# Mutating a minibinder against ADP-ribose pyrophosphatase

The target is ADP-ribose pyrophosphatase from the Terrabacteria group.

Target sequence: MNIEKIITSKNIYDGRIVKLDINEVELPNGQIAKREVVSHKPGVSIVAIDDKNNFIFVKQFRSGIGDELIEIPAGLVENGENPKSAARRELQEEIGYDCSNLELLCSFYPSPGFCNEVTYIYLATNLIKSSLPKDEDEFIELIRIPMAEIKSLYNKEYTVDGKTILGITLALNRLSK

Starting binder sequence: NDDDEEAFREFYQAFLIYIVEKFREGKISREEKYKYLSRAMNLYDQGDEEALRALAEEFEAMVN

Structure prediction before any mutation:
Amino acid sequence: MNIEKIITSKNIYDGRIVKLDINEVELPNGQIAKREVVSHKPGVSIVAIDDKNNFIFVKQFRSGIGDELIEIPAGLVENGENPKSAARRELQEEIGYDCSNLELLCSFYPSPGFCNEVTYIYLATNLIKSSLPKDEDEFIELIRIPMAEIKSLYNKEYTVDGKTILGITLALNRLSK
Amino acid sequence: NDDDEEAFREFYQAFLIYIVEKFREGKISREEKYKYLSRAMNLYDQGDEEALRALAEEFEAMVN
């Protein structure tokens, strides 16, 4: 088993969303290397399907890319929550629904080369109107896309959100059974 | 029966909103908001109306 043993760890930044450390590690051959490591709270995202077989998306500005992006609803798992309760809270905050069926589709690491974030993708069906207020600094537009038209969203040559492609693909595969 | 289940859901949804309102009023911390929301959702999923109402009484006493 090849392990990189942490010798020292220096915190560079500790913010609300990310914590950045520079680790000195001992490689399997005994040499010392530096690793940039980001700690990030877990994420949840939800493929929500309404009673007319539309996928429900949010469109919002993403500071990381400096542009708007169409995504499945998503948010952080905060202290005091588990992934399932975080997913239901985010649905109610972002699209104004709870659901009677919430199924985990997968969990994955978005960027394991430097970040420990794990993200959970849920499928939500049998939606029930139930709204919770959003934070005052959140500005979100809702977009409904019929399931039959979803392929046109991703057959183009532009860059799209990764958790959204993964989630829609898994949901379509799950529903084809 | 169906009326009882609807009343339970309405109580549950009102309680979730109440928790968020108390956070916005500064009566509870952000972490406390998430903890109570999570506890309420879990008890509702279990169908445990008695426990959910007890949780609401606990919360009311804490914020008043």

All structures and binding effects here are model predictions, and experiments might show something different.

## 1. V20I

With V20I, the complex is predicted to be more loosely bound. In the starting design, V20 on the binder's first helix rests against P133 in a target loop, whereas the variant cannot be placed on the target with confidence. Isoleucine adds only a methylene group, so the fit against the proline ring may leave little spare room. The starting design remains the parent.

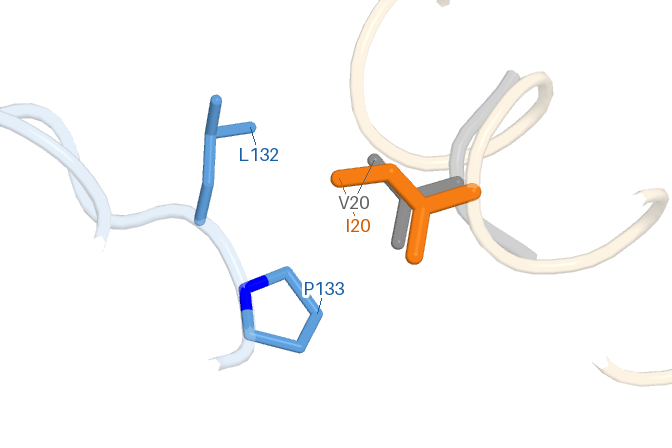
V20I near target L132 and P133, with the old side chain in gray, the new one in orange and target residues in blue. Each close-up shows one of several predicted models, with close polar atoms joined by dashes; the discussion ignores those that don't recur across predictions.

## 2. K35N+S38D+M41Q

In the K35N+S38D+M41Q variant, predicted recognition of the target is poorer. All three positions lie on the binder's second helix: K35 touches target G80, S38 hydrogen-bonds to target S85, and M41 lies across target S85, R88 and R89. The variant has no reliable bound arrangement. Placing an aspartate near target E81 or losing methionine's nonpolar surface could be costly, but the effects cannot be separated. None of the mutations is kept.

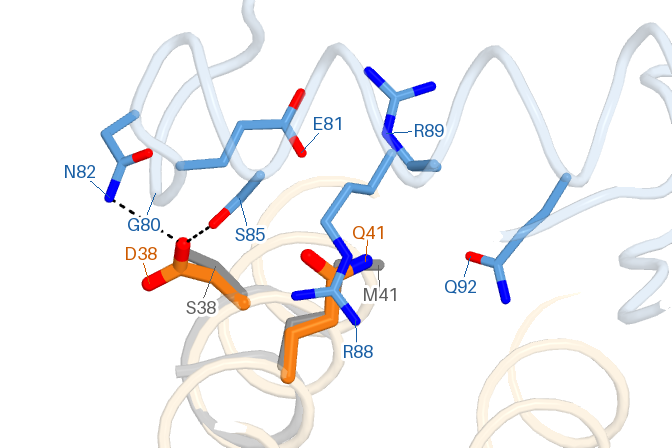
S38D and M41Q with target G80, E81, N82, S85, R88, R89 and Q92.

## 3. Y44Q

Y44Q is predicted to make a tighter binder than the parent. Y44, on the binder's second helix, only grazes target R88, while glutamine hydrogen-bonds to it. A flexible amide may meet the arginine more easily than the tyrosine does here. The improvement comes even though binder D45 gives up its salt bridge to R88. This variant becomes the parent.

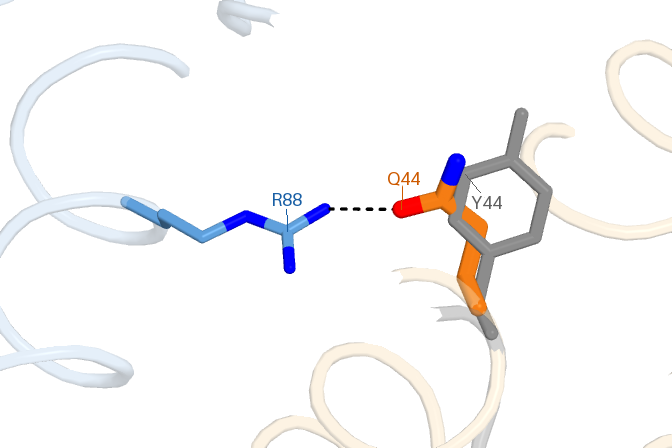
Y44Q beside target R88.

## 4. Y12K

With Y12K, the modelled complex is far more loosely bound. Y12, on the binder's first helix, hydrogen-bonds to target R88, but the lysine finds no lasting partner. Binder Q13 also loses its hydrogen bond to the backbone of target K129, although binder D45 regains R88. In this parent, the mutation seems to trade a useful bond for an unpaired positive charge near an arginine. The parent is unchanged.

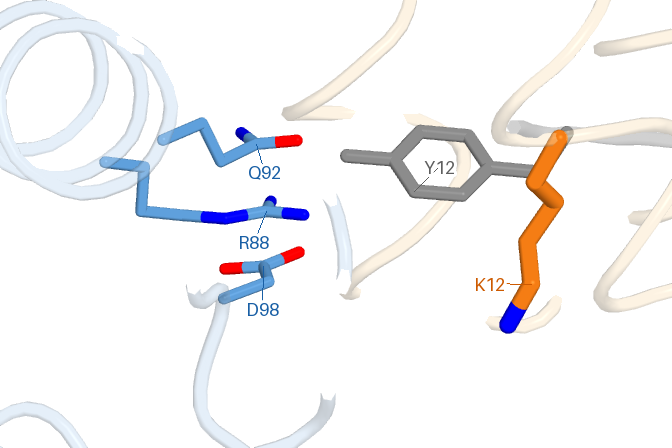
Y12K with target R88, Q92 and D98.

## 5. S38V

In the S38V variant, computed recognition of the target is much poorer. Valine sits against target E81 and S85, but cannot make serine's hydrogen bond to S85. Binder D45 loses the salt bridge it has with target K84 in this parent, while binder L16 gains contact with target L132. The added nonpolar contact appears to be a poor substitute for a hydroxyl in this polar spot. Serine stays.

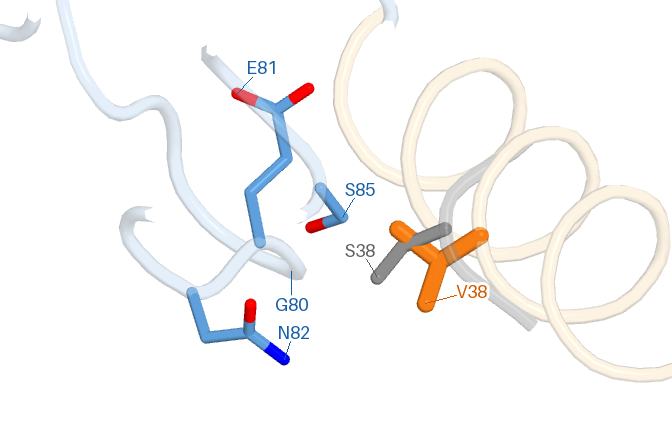
S38V with target G80, E81, N82 and S85.

## 6. I17F

I17F is expected to give a looser binder than the parent. I17, on the binder's first helix, packs against target L132, whereas phenylalanine lies against the neighboring P133. Both side chains are hydrophobic, so the difference is probably one of shape, with the rigid ring fitting this loop less well than an aliphatic chain. The mutation is dropped.

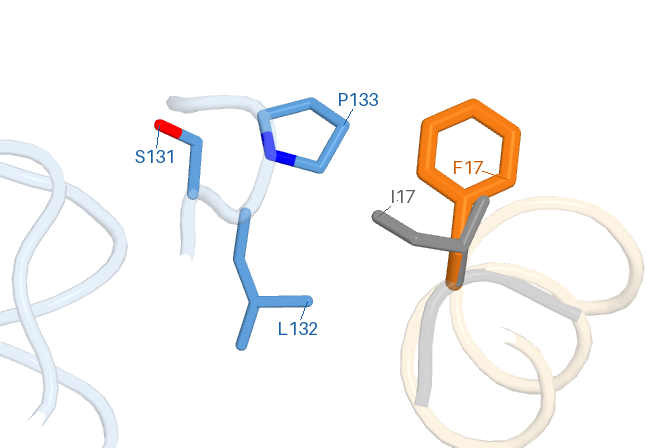
I17F near target S131, L132 and P133.

## 7. L37M

With L37M, the complex is predicted to be about as tightly bound as before. L37, on the binder's second helix, leans on target R89, and methionine keeps that contact while also reaching target L132. Arginine has a hydrocarbon stem that either side chain could cover, which may explain the tolerance. The extra reach brings no clear benefit, so the parent keeps leucine.

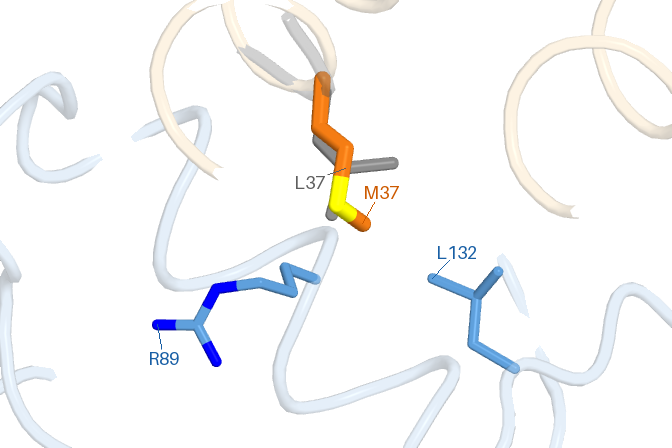
L37M with target R89 and L132.

## 8. S38W

In the S38W variant, predicted recognition is far poorer. The small serine that hydrogen-bonds to target S85 gives way to the largest side chain, and no dependable complex emerges. The indole ring probably cannot fit where the binder's helix runs so close to the target. The parent stands.

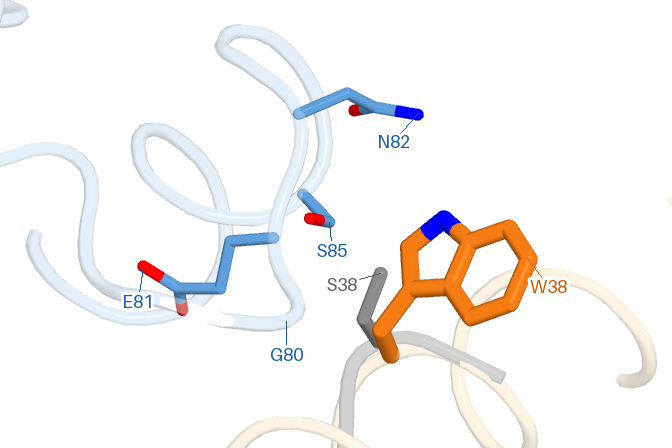
S38W with target G80, E81, N82 and S85.

## 9. S38L

S38L is predicted to loosen binding relative to the parent. Leucine contacts target N82 and S85 without the hydrogen bond. Binder Y34 and K35 gain contact with target G80, and binder D45 switches from target K84 to R88. Leucine costs less than the smaller valine, so size alone cannot explain this position. Every replacement so far removes the hydroxyl, which suggests that it matters. S38 is retained.

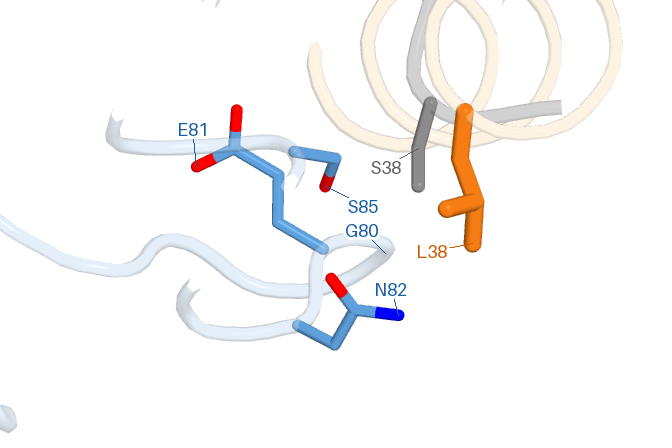
S38L with target G80, E81, N82 and S85.

## 10. K33E

With K33E, the computed complex is more loosely bound. Neither side chain at this position on the binder's second helix touches the target consistently, so direct contacts do not explain the loss. Longer-range repulsion from target D135 is one possibility. The mutation is not carried forward.

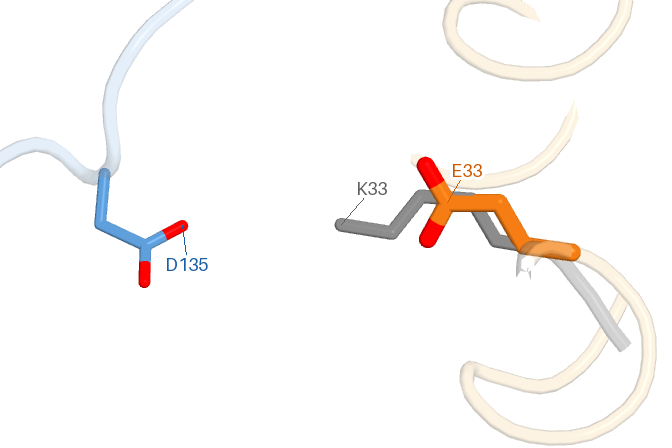
K33E and target D135.

## 11. D45V

In the D45V variant, modelled recognition of the target is much poorer. D45, late in the binder's second helix, forms a salt bridge with target K84, while valine merely brushes target R88. Across the variants so far, the aspartate pairs with one or the other of these basic residues. Its negative charge therefore seems more important than which partner it takes. The parent keeps D45.

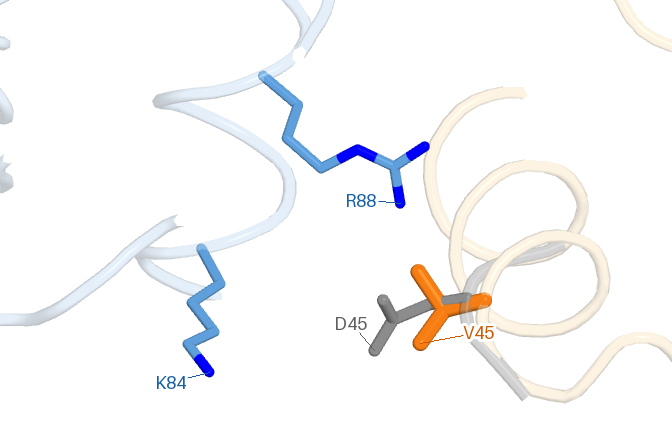
D45V with target K84 and R88.

## 12. L16E

L16E is expected to make a far looser binder than the parent. L16, on the binder's first helix, has only glancing contact with target Q92 and L132, and with glutamate the binder's placement becomes uncertain. A charge may be costly in a partly buried spot beside L132, or the leucine may help hold the binder's own helices together. Light contact does not make a position free to change, and L16 stays.

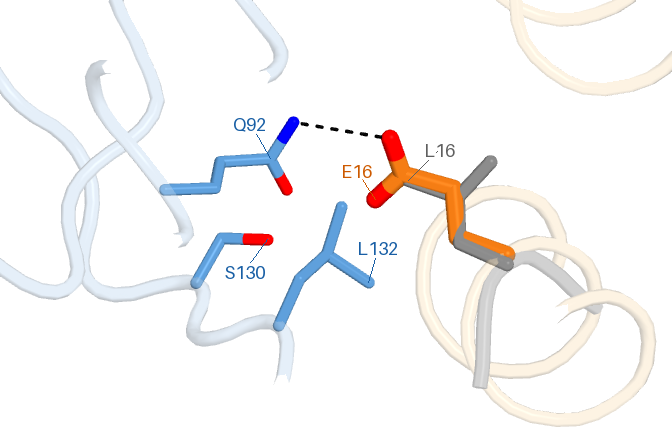
L16E with target Q92, S130 and L132.

## 13. I17L+M41Y+E57A

With I17L+M41Y+E57A, the complex is predicted to be more tightly bound. Binder Y41 preserves methionine's packing against target S85, R88 and R89, along with a backbone hydrogen bond to R88. It adds packing against target Q92 and hydrogen bonds to Q92 and the backbone of R89. Binder L17 only skims target S131, L132 and P133, where isoleucine packed against L132. Position 57, on the binder's third helix, has no persistent target contact before or after.

Elsewhere, binder L37 reaches target L132, binder D45 pairs with R88, and binder Q13 loses its bond to the backbone of target K129. Tyrosine's broad ring and polar tip offer a plausible explanation for the gain, but no variant isolates that mutation. All three pass into the new parent.

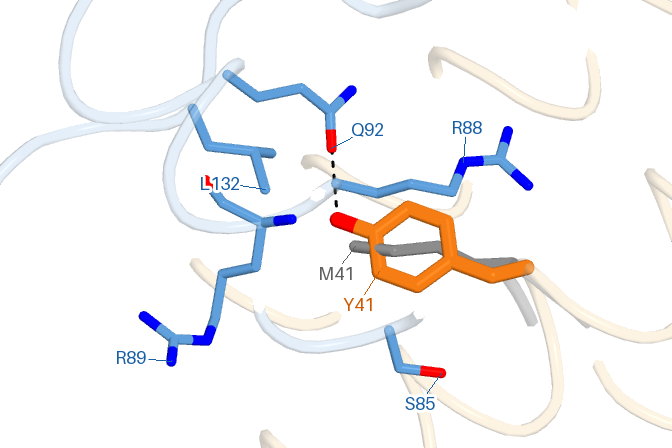
M41Y with target S85, R88, R89, Q92 and L132.

## 14. S38V

In the S38V variant of the new parent, predicted recognition is far poorer. Serine here touches target E81 and hydrogen-bonds to S85, whereas valine only packs against S85. Binder R30 loses its salt bridge to target D135, and binder L37 and Y41 lose packing against target L132 and Q92, respectively. Those losses suggest that the serine helps seat the whole helix. With valine unfavorable in both backgrounds, S38 remains.

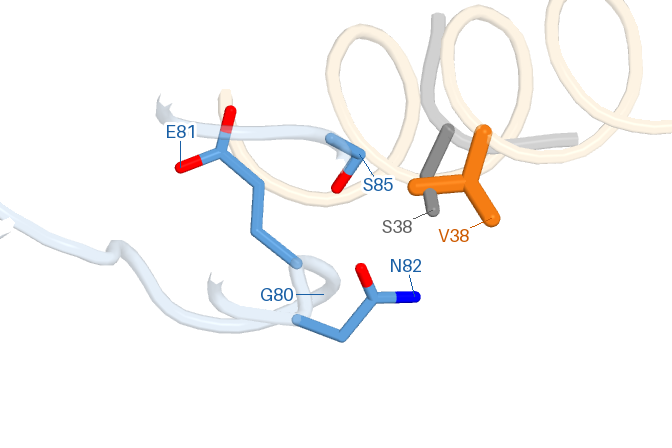
S38V with target G80, E81, N82 and S85.

## 15. Y12K

Y12K is predicted to make a tighter binder than the current parent. Binder Y12 now hydrogen-bonds to target R88 and D98, and lysine replaces those bonds with a salt bridge to D98. Binder Q13 gains hydrogen bonds to target Q92, S130 and the backbone of S131. In exchange, binder L37 leaves target L132, and binder Y41 loses its backbone-mediated bonds to R88 and R89.

The same mutation was strongly unfavorable in variant 4, where lysine had no partner. The intervening mutations may have shifted the binder enough to bring D98 within reach, so the value of this charge appears to depend on the surrounding design. This variant becomes the parent.

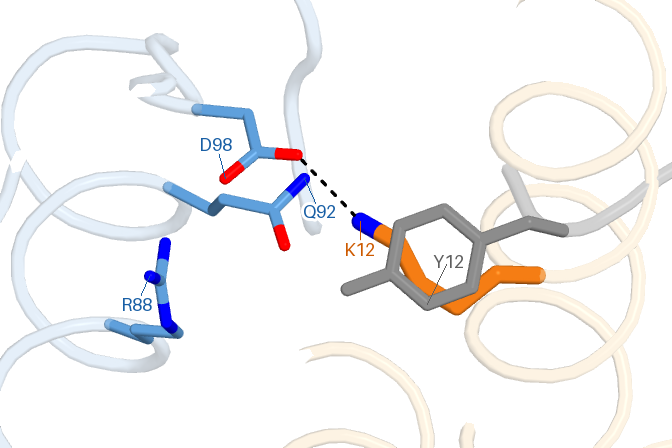
Y12K with target R88, Q92 and D98.

## 16. Q44F

With Q44F, the modelled complex is more tightly bound. Binder Q44 hydrogen-bonds to target D98 in this parent, yet phenylalanine makes no sustained target contact. Binder R9 gains a salt bridge to D98 and binder D45 packs against target R88, while binder Y41 loses its packing against target Q92.

The benefit may be indirect, with removal of the glutamine freeing D98 for a charged partner. Since glutamine earlier improved on tyrosine here, the results show no general preference for an aromatic ring. F44 joins the parent.

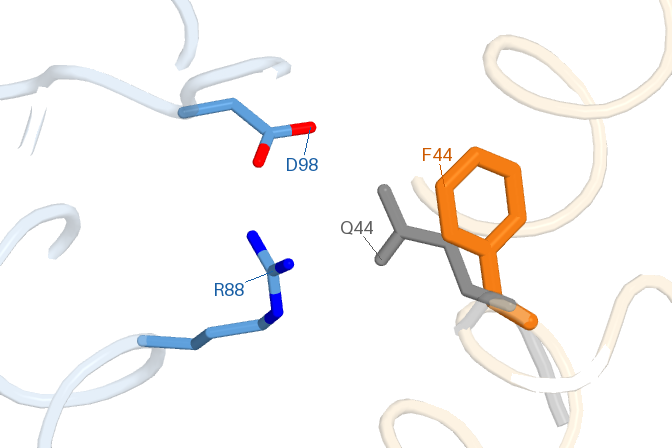
Q44F with target R88 and D98.

## 17. Y41K

In the Y41K variant, computed recognition of the target is much poorer. Binder Y41 covers target S85, R88 and R89 and hydrogen-bonds to Q92, while the lysine variant yields no trustworthy binding geometry. Lysine offers less packing surface and would bring a positive charge up against the arginines, either of which could explain the loss. The parent keeps tyrosine.

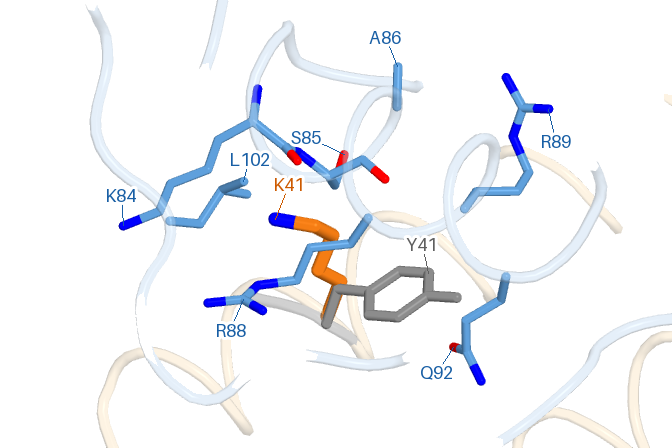
Y41K laid onto the earlier design's pose, with target K84, S85, A86, R88, R89, Q92 and L102.

## 18. E31T

E31T is predicted to leave binding neither tighter nor looser than the parent's. E31, near the start of the binder's second helix, rests on target N79, which the shorter threonine hardly reaches. Binder Y41 regains packing against target Q92. The N79 contact seems to contribute little, or its loss is offset, and the mutation is not adopted.

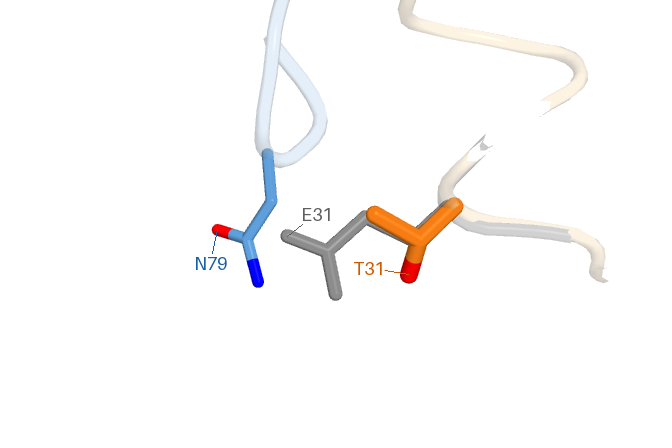
E31T beside target N79.

## What this target wants from a binder

The best design is variant 16, which differs from the start by Y12K+I17L+M41Y+Y44F+E57A. It is predicted to bind far better than the starting design, with a confidently modelled interface.

Final binder sequence: NDDDEEAFREFKQAFLLYIVEKFREGKISREEKYKYLSRAYNLFDQGDEEALRALAAEFEAMVN

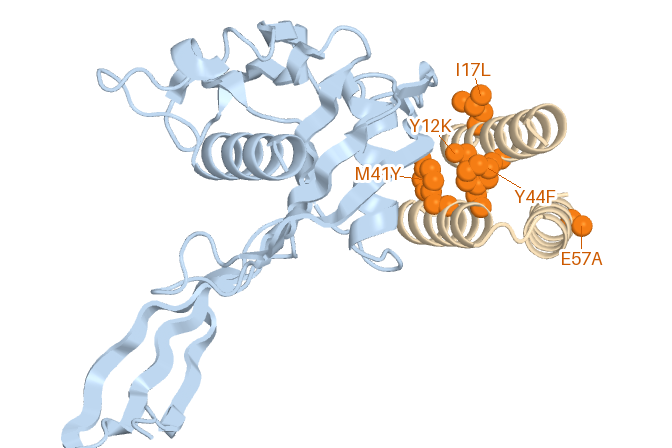
The whole final complex, with the target in pale blue, the binder in pale orange and side chains that differ from the start as orange spheres.

Against the target helix bearing S85, R88, R89 and Q92, the predictions favor serine at binder position 38, which hydrogen-bonds to target N82 and S85 in the final design. They also favor a broad, uncharged side chain at 41, where the best design has tyrosine, and an acidic one at 45 to pair with target K84 or R88. Leucine or methionine serves at 37.

Along the target loop containing L132 and P133, the predictions favor aliphatic binder residues: leucine at 16, isoleucine or leucine at 17, and valine at 20. Binder Q13, R24, R30 and N42 add polar contacts and Y34 adds packing, although none was mutated. Binder R9 and K12 supply positive charge to target D98, but lysine at 12 is favored only in the background where it reaches that partner. Position 44 appears to depend on context too, while 31 tolerates threonine.

The predictions argue against nonpolar or bulky replacements at binder position 38, extra bulk at 20, phenylalanine at 17, glutamate at 16 or 33, lysine at 41, and removing the charge at 45.